# A nanobody on the loops of YjgF

The surface we are looking at is made of loops: one near the start of the chain, a largely hydrophobic stretch further along, and a proline and lysine near the end. It belongs to our target, the putative translation initiation inhibitor YjgF, and a nanobody covers it with its three CDR loops and some framework.

Here is the target: MSNRAAIHTDKAPAAIGPYSQAIKAGNTIYLSGQIPLDPATMTLVDGGIEAQARRVFENMAAVCKAAGGSLGDMVKLNLYLTDLANFEAVNEAMKEFFDAPYPARAAIGISQLPKGSLLEAEGIMVLGD

And here is the starting nanobody: QVQLQESGGGLVQAGGSLRLSCAASGNSFALDALGWYRQAPGKEREFVAAIARFGSIKYADSVKGRFTISRDNAKNTVYLQMNSLKPEDTAVYYCASIWADYWGQGTQVTVSS

The two are predicted to dock like this:
């Protein structure tokens, strides 16, 4: 109870289910996975992996901002791809949204994602004092 | 496989009410969060309301206070009670699995002035 707060923003897709967009525990924020859903329409963006990766990171950035920071405060990033052939495109999107030092990262192939998404990303953000 | 079947659409005068139903069947992931989208002629499909099996309800701002979403988990049926209908609510209403890529065929709701 005293060690957790839910993070919410209308600038990221609504959390529909028994979960929060993120949970803050002290200076550490645990972000729920983001798929490339437009928060206003609640539908997947058009345009393939390049557009989907950009939307995923935009959604994460909105949650980071609501938590009091930015993507620059991410320390861990988990990437889930339905096809690892898309890995290079995701790396290009990461270069648009992140600066060195980059977060610690895992990238794995999985069988399917919600809404038929090509990418889902989740991670951990740590705020400074 | 996943099936979503809407019913309850029709013609109603402004200020009136309609109740939409969506009978759903399929796997537990597809049935976890169900809801409604709508599409007016010449416009993009827009979110209306959603309800999770064990959790939250979400409404679009344009329908808050007028529409109520509910579900009967034993029957896997979702309902949309639409009150105080306006001509702007005229659209084809689609039942949808929020997190899976499944849609019903749609049911027409027409609100006359």
């Amino acid at each position: 109870m005293s060690n957790r707060a839910a993070i919410h923003t209308d600038k990221a897709p609504a959390a529909i289910g028994p979960y929060s967009q993120a949970i803050k525990a002290g200076n550490t924020i645990y972000l729920s996975g983001q798929i490339p859903l437009d928060p206003a329409t609640m539908t997947l963006v058009d345009g393939g992996i390049e557009a989907q990766a950009r939307r995923v990171f935009e959604n994460m950035a909105a949650v980071c901002k609501a938590a009091g920071g930015s993507l620059g405060d991410m320390v861990k990033l988990n990437l889930y791809l339905t096809d690892l052939a898309n890995f290079e495109a995701v790396n290009e999107a990461m270069k648009e949204f992140f600066d060195a030092p980059y977060p610690a990262r895992a990238a794995i192939g999985i069988s399917q994602l919600p809404k038929g998404s090509l990418l889902e990303a989740e991670g951990i953000m740590v705020l400074g004092d | 496989q996943v099936q979503l079947q809407e019913s309850g659409g029709g013609l109603v005068q402004a200020g009136g009410s309609l109740r939409l139903s969506c009978a759903a069947s399929g796997n537990s992931f597809a049935l976890d969060a169900l809801g409604w989208y709508r599409q007016a002629p010449g416009k993009e499909r827009e979110f209306v309301a959603a309800i999770a099996r064990f959790g939250s309800i979400k409404y679009a701002d344009s329908v808050k206070g007028r529409f109520t979403i509910s579900r009967d988990n034993a029957k896997n049926t979702v309902y949309l009670q639409m009150n105080s209908l306006k001509p702007e609510d005229t659209a084809v209403y689609y039942c949808a699995s929020i997190w899976a890529d499944y849609w019903g065929q749609g049911t027409q709701v027409t609100v006359s002035s």

We number each chain sequentially, without an antibody numbering scheme. Every structure, and every gain, loss or tie, is estimated by computation rather than measured. Each round makes a mutation in the incumbent, the best design so far.

## CDR2 and the target's Ile16 loop

We begin with Ser56→Leu. The binder's serine hydrogen-bonds to the backbone of the target's Ala15 and Gly17. The mutant underperforms the starting design in silico. Leucine rests against Gly17 without those bonds, and the binder's Ala52 loses touch with Ile16. A greasy side chain probably suits this exposed backbone poorly.

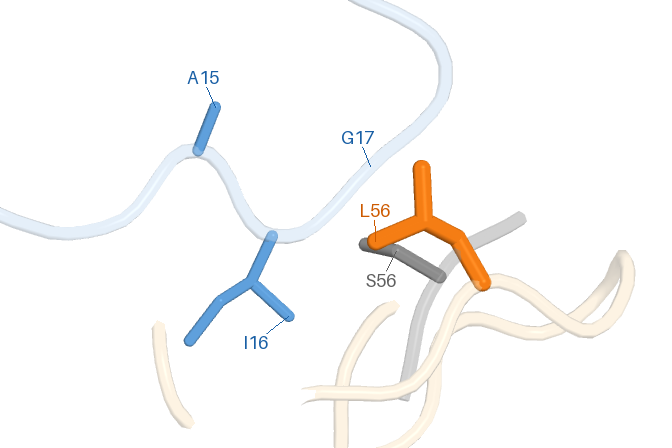
Ser56→Leu beside Ala15, Ile16 and Gly17, with the old side chain gray, the new one orange and target residues blue. In every panel, a dashed line is a polar contact in that particular model; the text counts only contacts that most of the models share.

Now take the same backbone-bonding serine and try Ser56→Thr. In silico it is a draw, so serine stays. Threonine keeps a hydroxyl, bonds to the Gly17 backbone and touches Ile16, apparently an even trade.

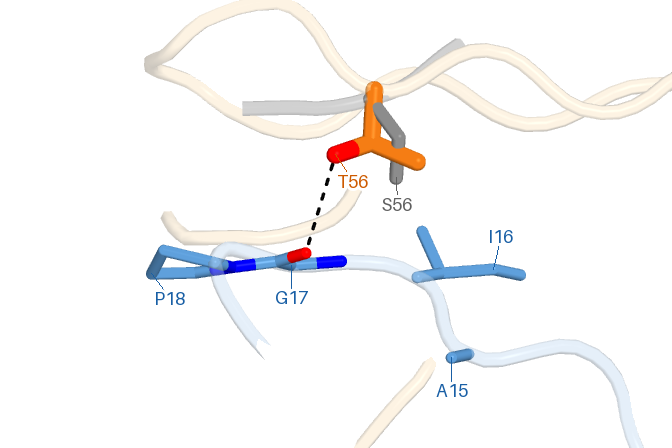
Ser56→Thr with target residues Ala15 through Pro18.

Next comes Lys58→His, where the lysine lies against the target's Ala14 and Ile16. This one outperforms the incumbent in silico and takes its place. Histidine contacts Ala14 and finds no new partner, so the contacts don't explain the gain. Perhaps a compact, mostly neutral ring suits this nonpolar patch better than a flexible, charged chain.

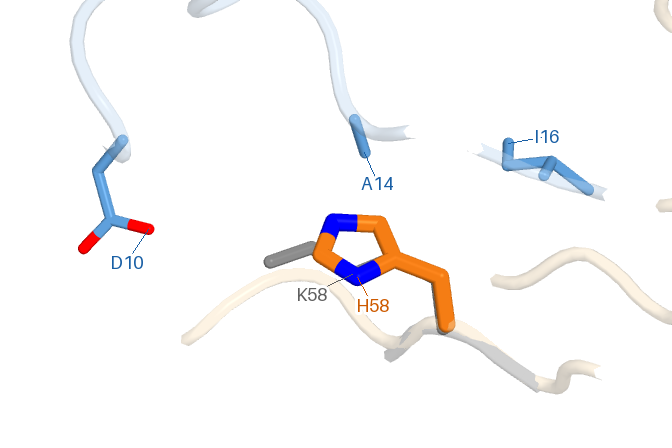
Lys58→His with the target's Asp10, Ala14 and Ile16.

Ala52→Tyr replaces a methyl group that only grazes the target's Gly17. It underperforms badly in silico. The tyrosine reaches Gly17 and Pro18, and the binder's Ile98 picks up Ile16, so added contact is no guarantee. The ring may be too bulky for CDR2 to settle comfortably.

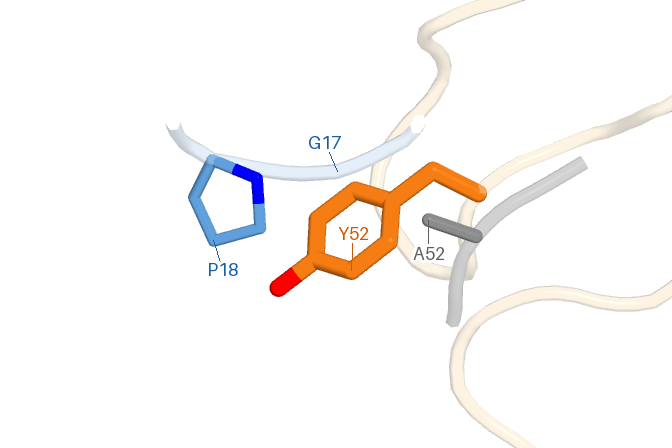
Ala52→Tyr beside the target's Gly17 and Pro18.

With Ser56→Arg we return to the serine, here bonded to the target's Gly17 backbone. The mutant runs level with the incumbent in silico and is set aside. Arginine reaches the backbone of Tyr19 instead, plausibly exchanging one polar contact for another.

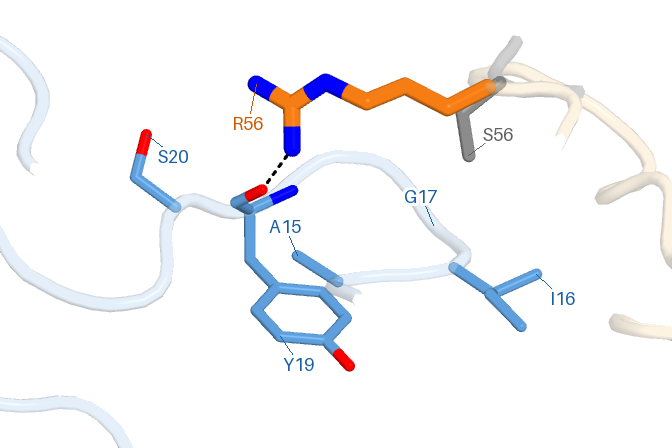
Ser56→Arg with the target's Ala15, Ile16, Gly17, Tyr19 and Ser20.

The binder's Ala50 sits against the target's Ile16, and the mutation is Ala50→Leu. In silico, it underperforms by a wide margin. The complex can no longer be modelled with confidence, so we have no contacts to read. There is probably little room beyond alanine's methyl group.

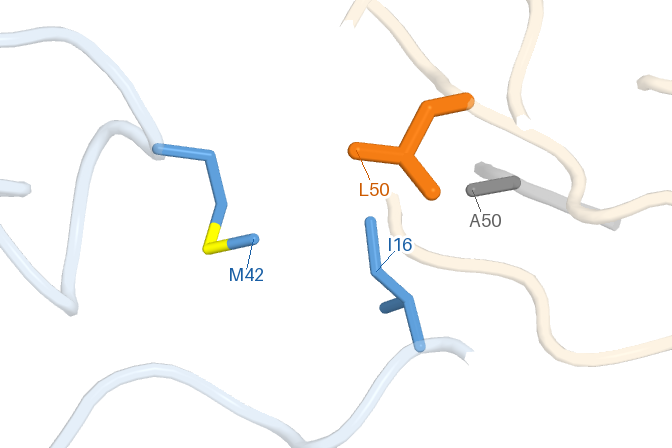
Ala50→Leu near the target's Ile16 and Met42.

## CDR1 and CDR3 around Pro114 and Lys115

In CDR1, Phe29→Asn replaces a ring resting on the target's Pro114. The result underperforms in silico. Asparagine makes no lasting contact, and the binder's Trp99 also leaves Pro114, although its Ser97 gains a backbone hydrogen bond to Lys115. Aromatic rings stack well on proline, and that is likely what is missing.

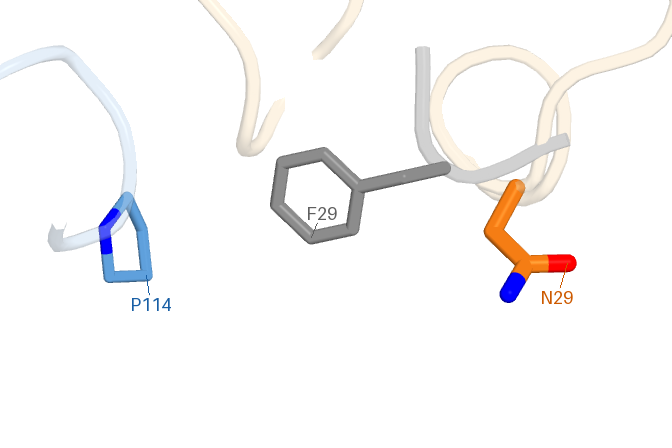
Phe29→Asn beside the target's Pro114.

In CDR3 we try Ile98→Phe. The isoleucine's contact is a hydrogen bond from its backbone to the target's Lys115. Phenylalanine outperforms it in silico and joins His58 in the incumbent. The bond survives, and the ring now lies against Leu37, Met42 and Lys115, taking over Leu37 from the binder's Trp99. It seems to fill a hydrophobic space that isoleucine left open.

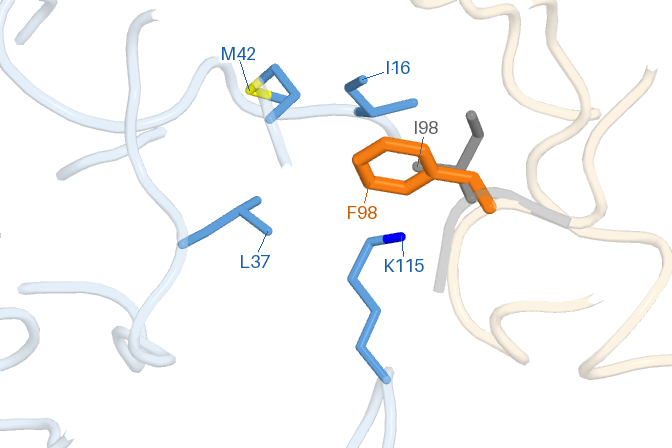
Ile98→Phe among the target's Ile16, Leu37, Met42 and Lys115.

The binder's Asp101 touches that same Lys115 and forms a salt bridge with it. What about Asp101→Tyr? It underperforms in silico. Tyrosine still touches the lysine but has no charge to offer, which suggests that the salt bridge matters.

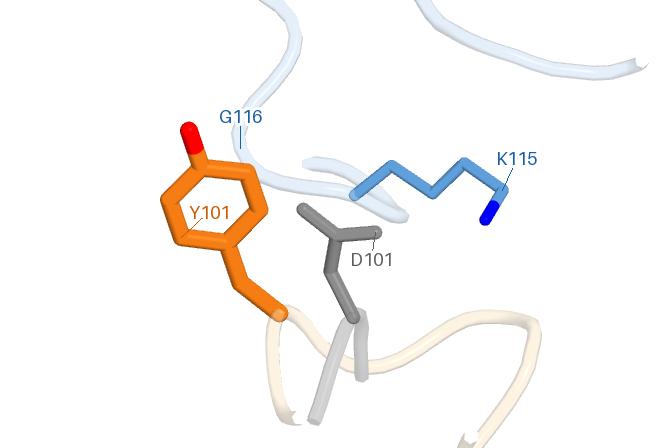
Asp101→Tyr with the target's Lys115 and Gly116.

## CDR2 along Gly17 and Pro18

Ser56→Asp replaces a serine that, in this incumbent, touches the target's Ile16 and Gly17 and bonds to the Ala15 and Gly17 backbone. We see no real change in silico, and keep serine. Aspartate merely touches Gly17, while the binder's His58 and Trp99 lose contacts with Ile16. So serine's hydrogen bonds look dispensable, and polarity may be what separates the tolerated replacements from leucine.

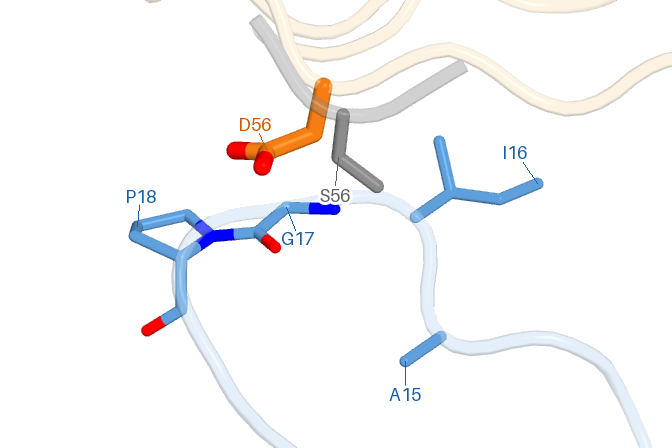
Ser56→Asp with target residues Ala15 through Pro18.

Nearby, Phe54→Asp changes a residue that has no consistent contact with the target. The aspartate design outperforms in silico and becomes the incumbent. Asp54 settles against Gly17 and Pro18, though the binder's Trp99 loses its bond to the Ile16 backbone. A small, polar residue may suit this turn better than an idle hydrophobic ring.

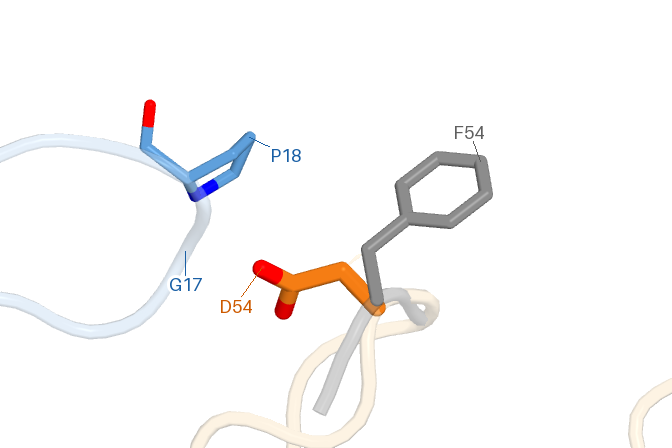
Phe54→Asp beside the target's Gly17 and Pro18.

Then Asp54→Ile replaces that new neighbor of the target's Gly17 and Pro18. In silico the isoleucine underperforms, so aspartate remains. It touches the same residues; elsewhere in the binder, Trp99 regains its Ile16 bond and Ser56 loses some contact with Gly17. Together with phenylalanine, this points to a preference for polarity or charge here.

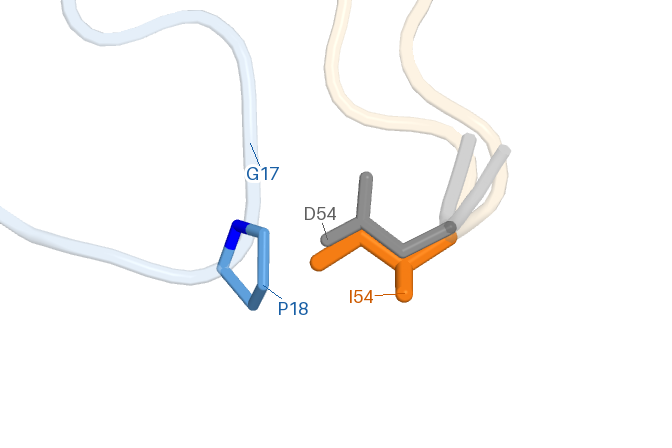
Asp54→Ile beside the target's Gly17 and Pro18.

## CDR3 and the target's hydrophobic side chains

The binder's Trp99 leans on the target's Ile35 and Pro114 and shares a backbone-to-backbone hydrogen bond with Lys115. We make Trp99→His, and it underperforms heavily in silico. Histidine keeps that bond and adds one to the Ile16 backbone, but gives up the hydrophobic contacts. The binder also loses Phe98's contact with Leu37 and Asp101's salt bridge, so the large indole may brace the whole loop.

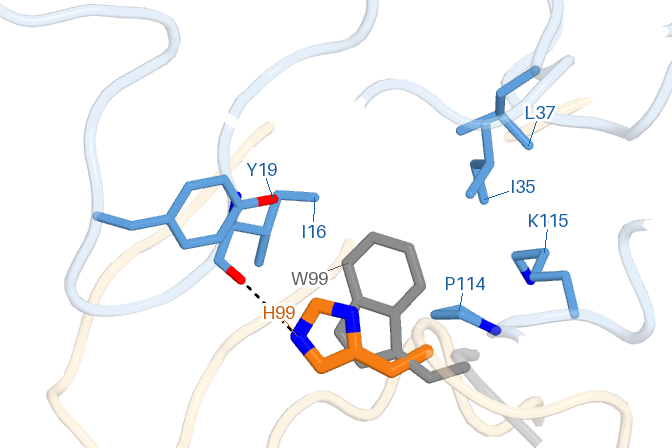
Trp99→His among the target's Ile16, Tyr19, Ile35, Leu37, Pro114 and Lys115.

Phe98→Tyr adds a hydroxyl to a ring touching the target's Ile16, Leu37, Met42 and Lys115. The incumbent holds, as tyrosine underperforms in silico. Its backbone bond to Lys115 persists, but it loses Leu37, and the binder's Trp99 loses Ile35. The hydroxyl probably fits poorly in these nonpolar surroundings.

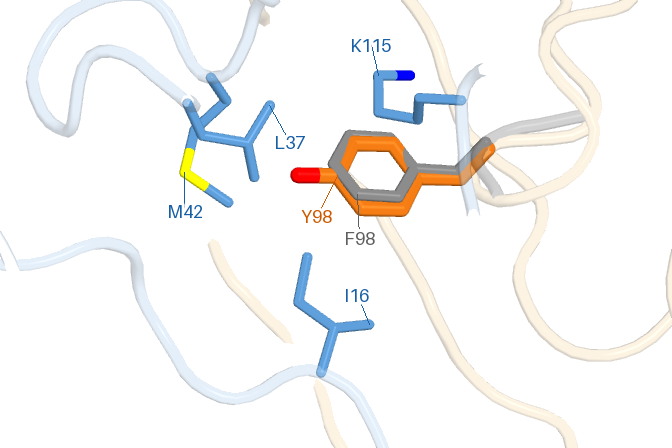
Phe98→Tyr among the target's Ile16, Leu37, Met42 and Lys115.

Trp99→Met puts a flexible hydrophobic chain where the indole meets the target's Ile35 and Pro114. Here the design underperforms sharply in silico. Methionine retains only the backbone bond to Lys115. The binder's Ser97 gains a bond to that lysine, but Phe98 loses both its own and its Leu37 contact, and Asp101's salt bridge breaks. Hydrophobicity alone seems unable to replace tryptophan's broad shape.

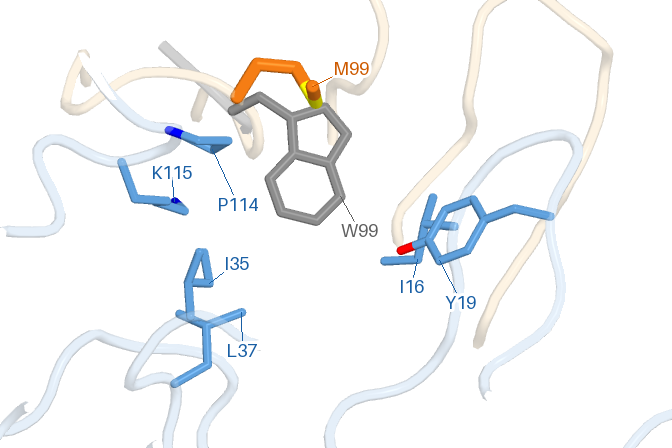
Trp99→Met among the target's Ile16, Tyr19, Ile35, Leu37, Pro114 and Lys115.

## CDR1 and the base of CDR2

Back at the ring on the target's Pro114, we try Phe29→Glu. In silico it underperforms severely. Glutamate finds no stable partner, and distant contacts shift: the binder's Tyr37 leaves Thr43 and bonds to Lys115, Phe98 leaves Leu37, and the binder's Glu44 approaches the target's like-charged Asp46. Losing the ring may let the whole nanobody slip.

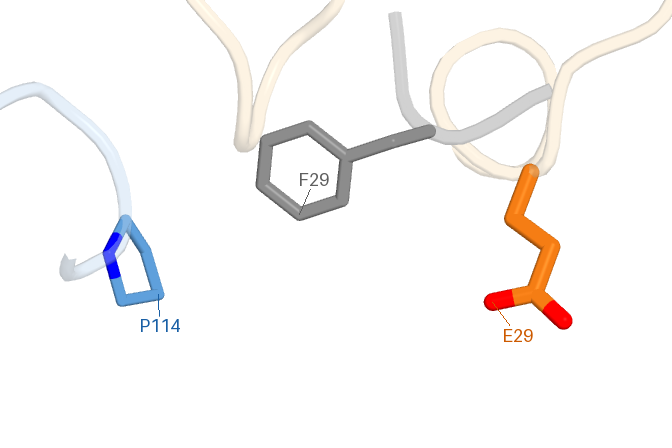
Phe29→Glu beside the target's Pro114.

Phe29→Ile offers the target's Pro114 a branched hydrocarbon in place of the ring. This, too, greatly underperforms in silico. Isoleucine holds no contact, and although the binder's Trp99 bonds to the Ile16 backbone, Phe98 loses Leu37 and Asp101 loses Lys115. All three replacements suggest that the position needs phenylalanine's reach and flat face.

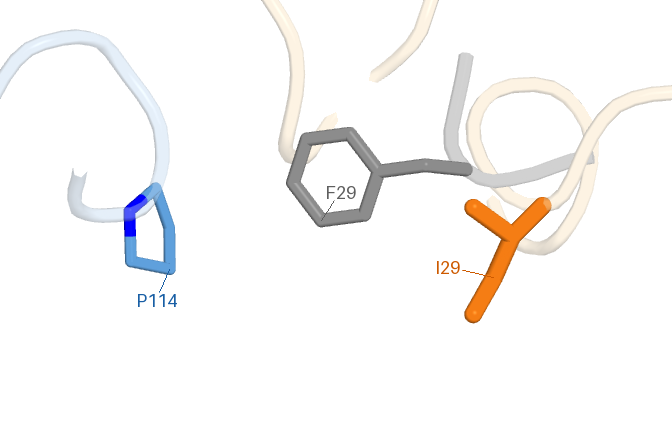
Phe29→Ile beside the target's Pro114.

Ala50→Lys swaps the methyl against the target's Ile16 for a long, charged chain. It underperforms the incumbent dramatically in silico, and no reliable docked structure emerges. Since leucine did the same, size is the likely shared problem.

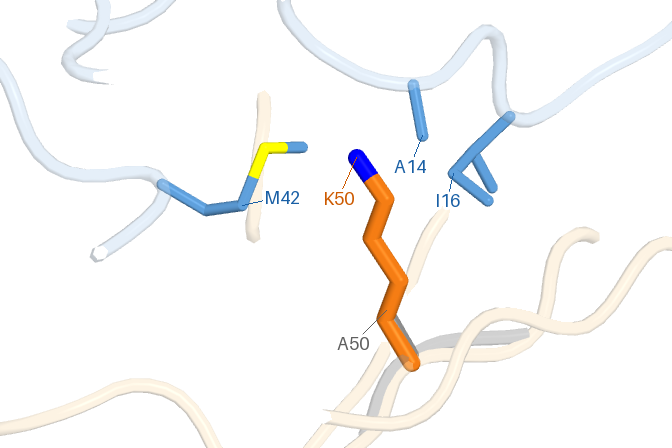
Ala50→Lys near the target's Ala14, Ile16 and Met42.

## The interface as a whole

The best design carries Lys58→His, Ile98→Phe and Phe54→Asp. It far outperforms the starting nanobody in silico, and its interface is predicted with confidence.

Its sequence is: QVQLQESGGGLVQAGGSLRLSCAASGNSFALDALGWYRQAPGKEREFVAAIARDGSIHYADSVKGRFTISRDNAKNTVYLQMNSLKPEDTAVYYCASFWADYWGQGTQVTVSS

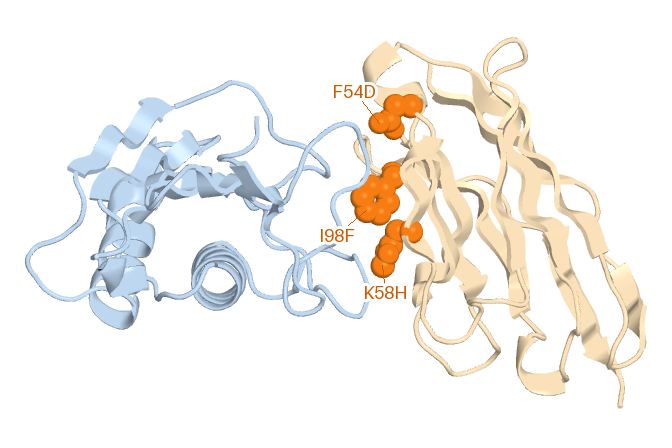
The final complex, with the target pale blue, the binder pale orange and the side chains that differ from the start as orange spheres.

So what does this target want? Around its Pro114 and Lys115, the predictions favor the binder's Phe29 on the proline, Trp99 spanning Ile35 and Pro114, and Asp101 pairing with the lysine. Beside them, Phe98 covers Ile16, Leu37, Met42 and Lys115. The framework's Tyr37 and Phe47 also meet Met42, though neither was varied.

Along the target's Ile16 loop, the predictions favor small side chains at binder positions 50 and 52, histidine over lysine at 58, aspartate at 54, and any of several polar residues at 56. They argue against bulk at 50 or 52, hydrophobic side chains at 54 or 56, a hydroxyl on the ring at 98, and giving up Phe29, Trp99 or the charge at 101.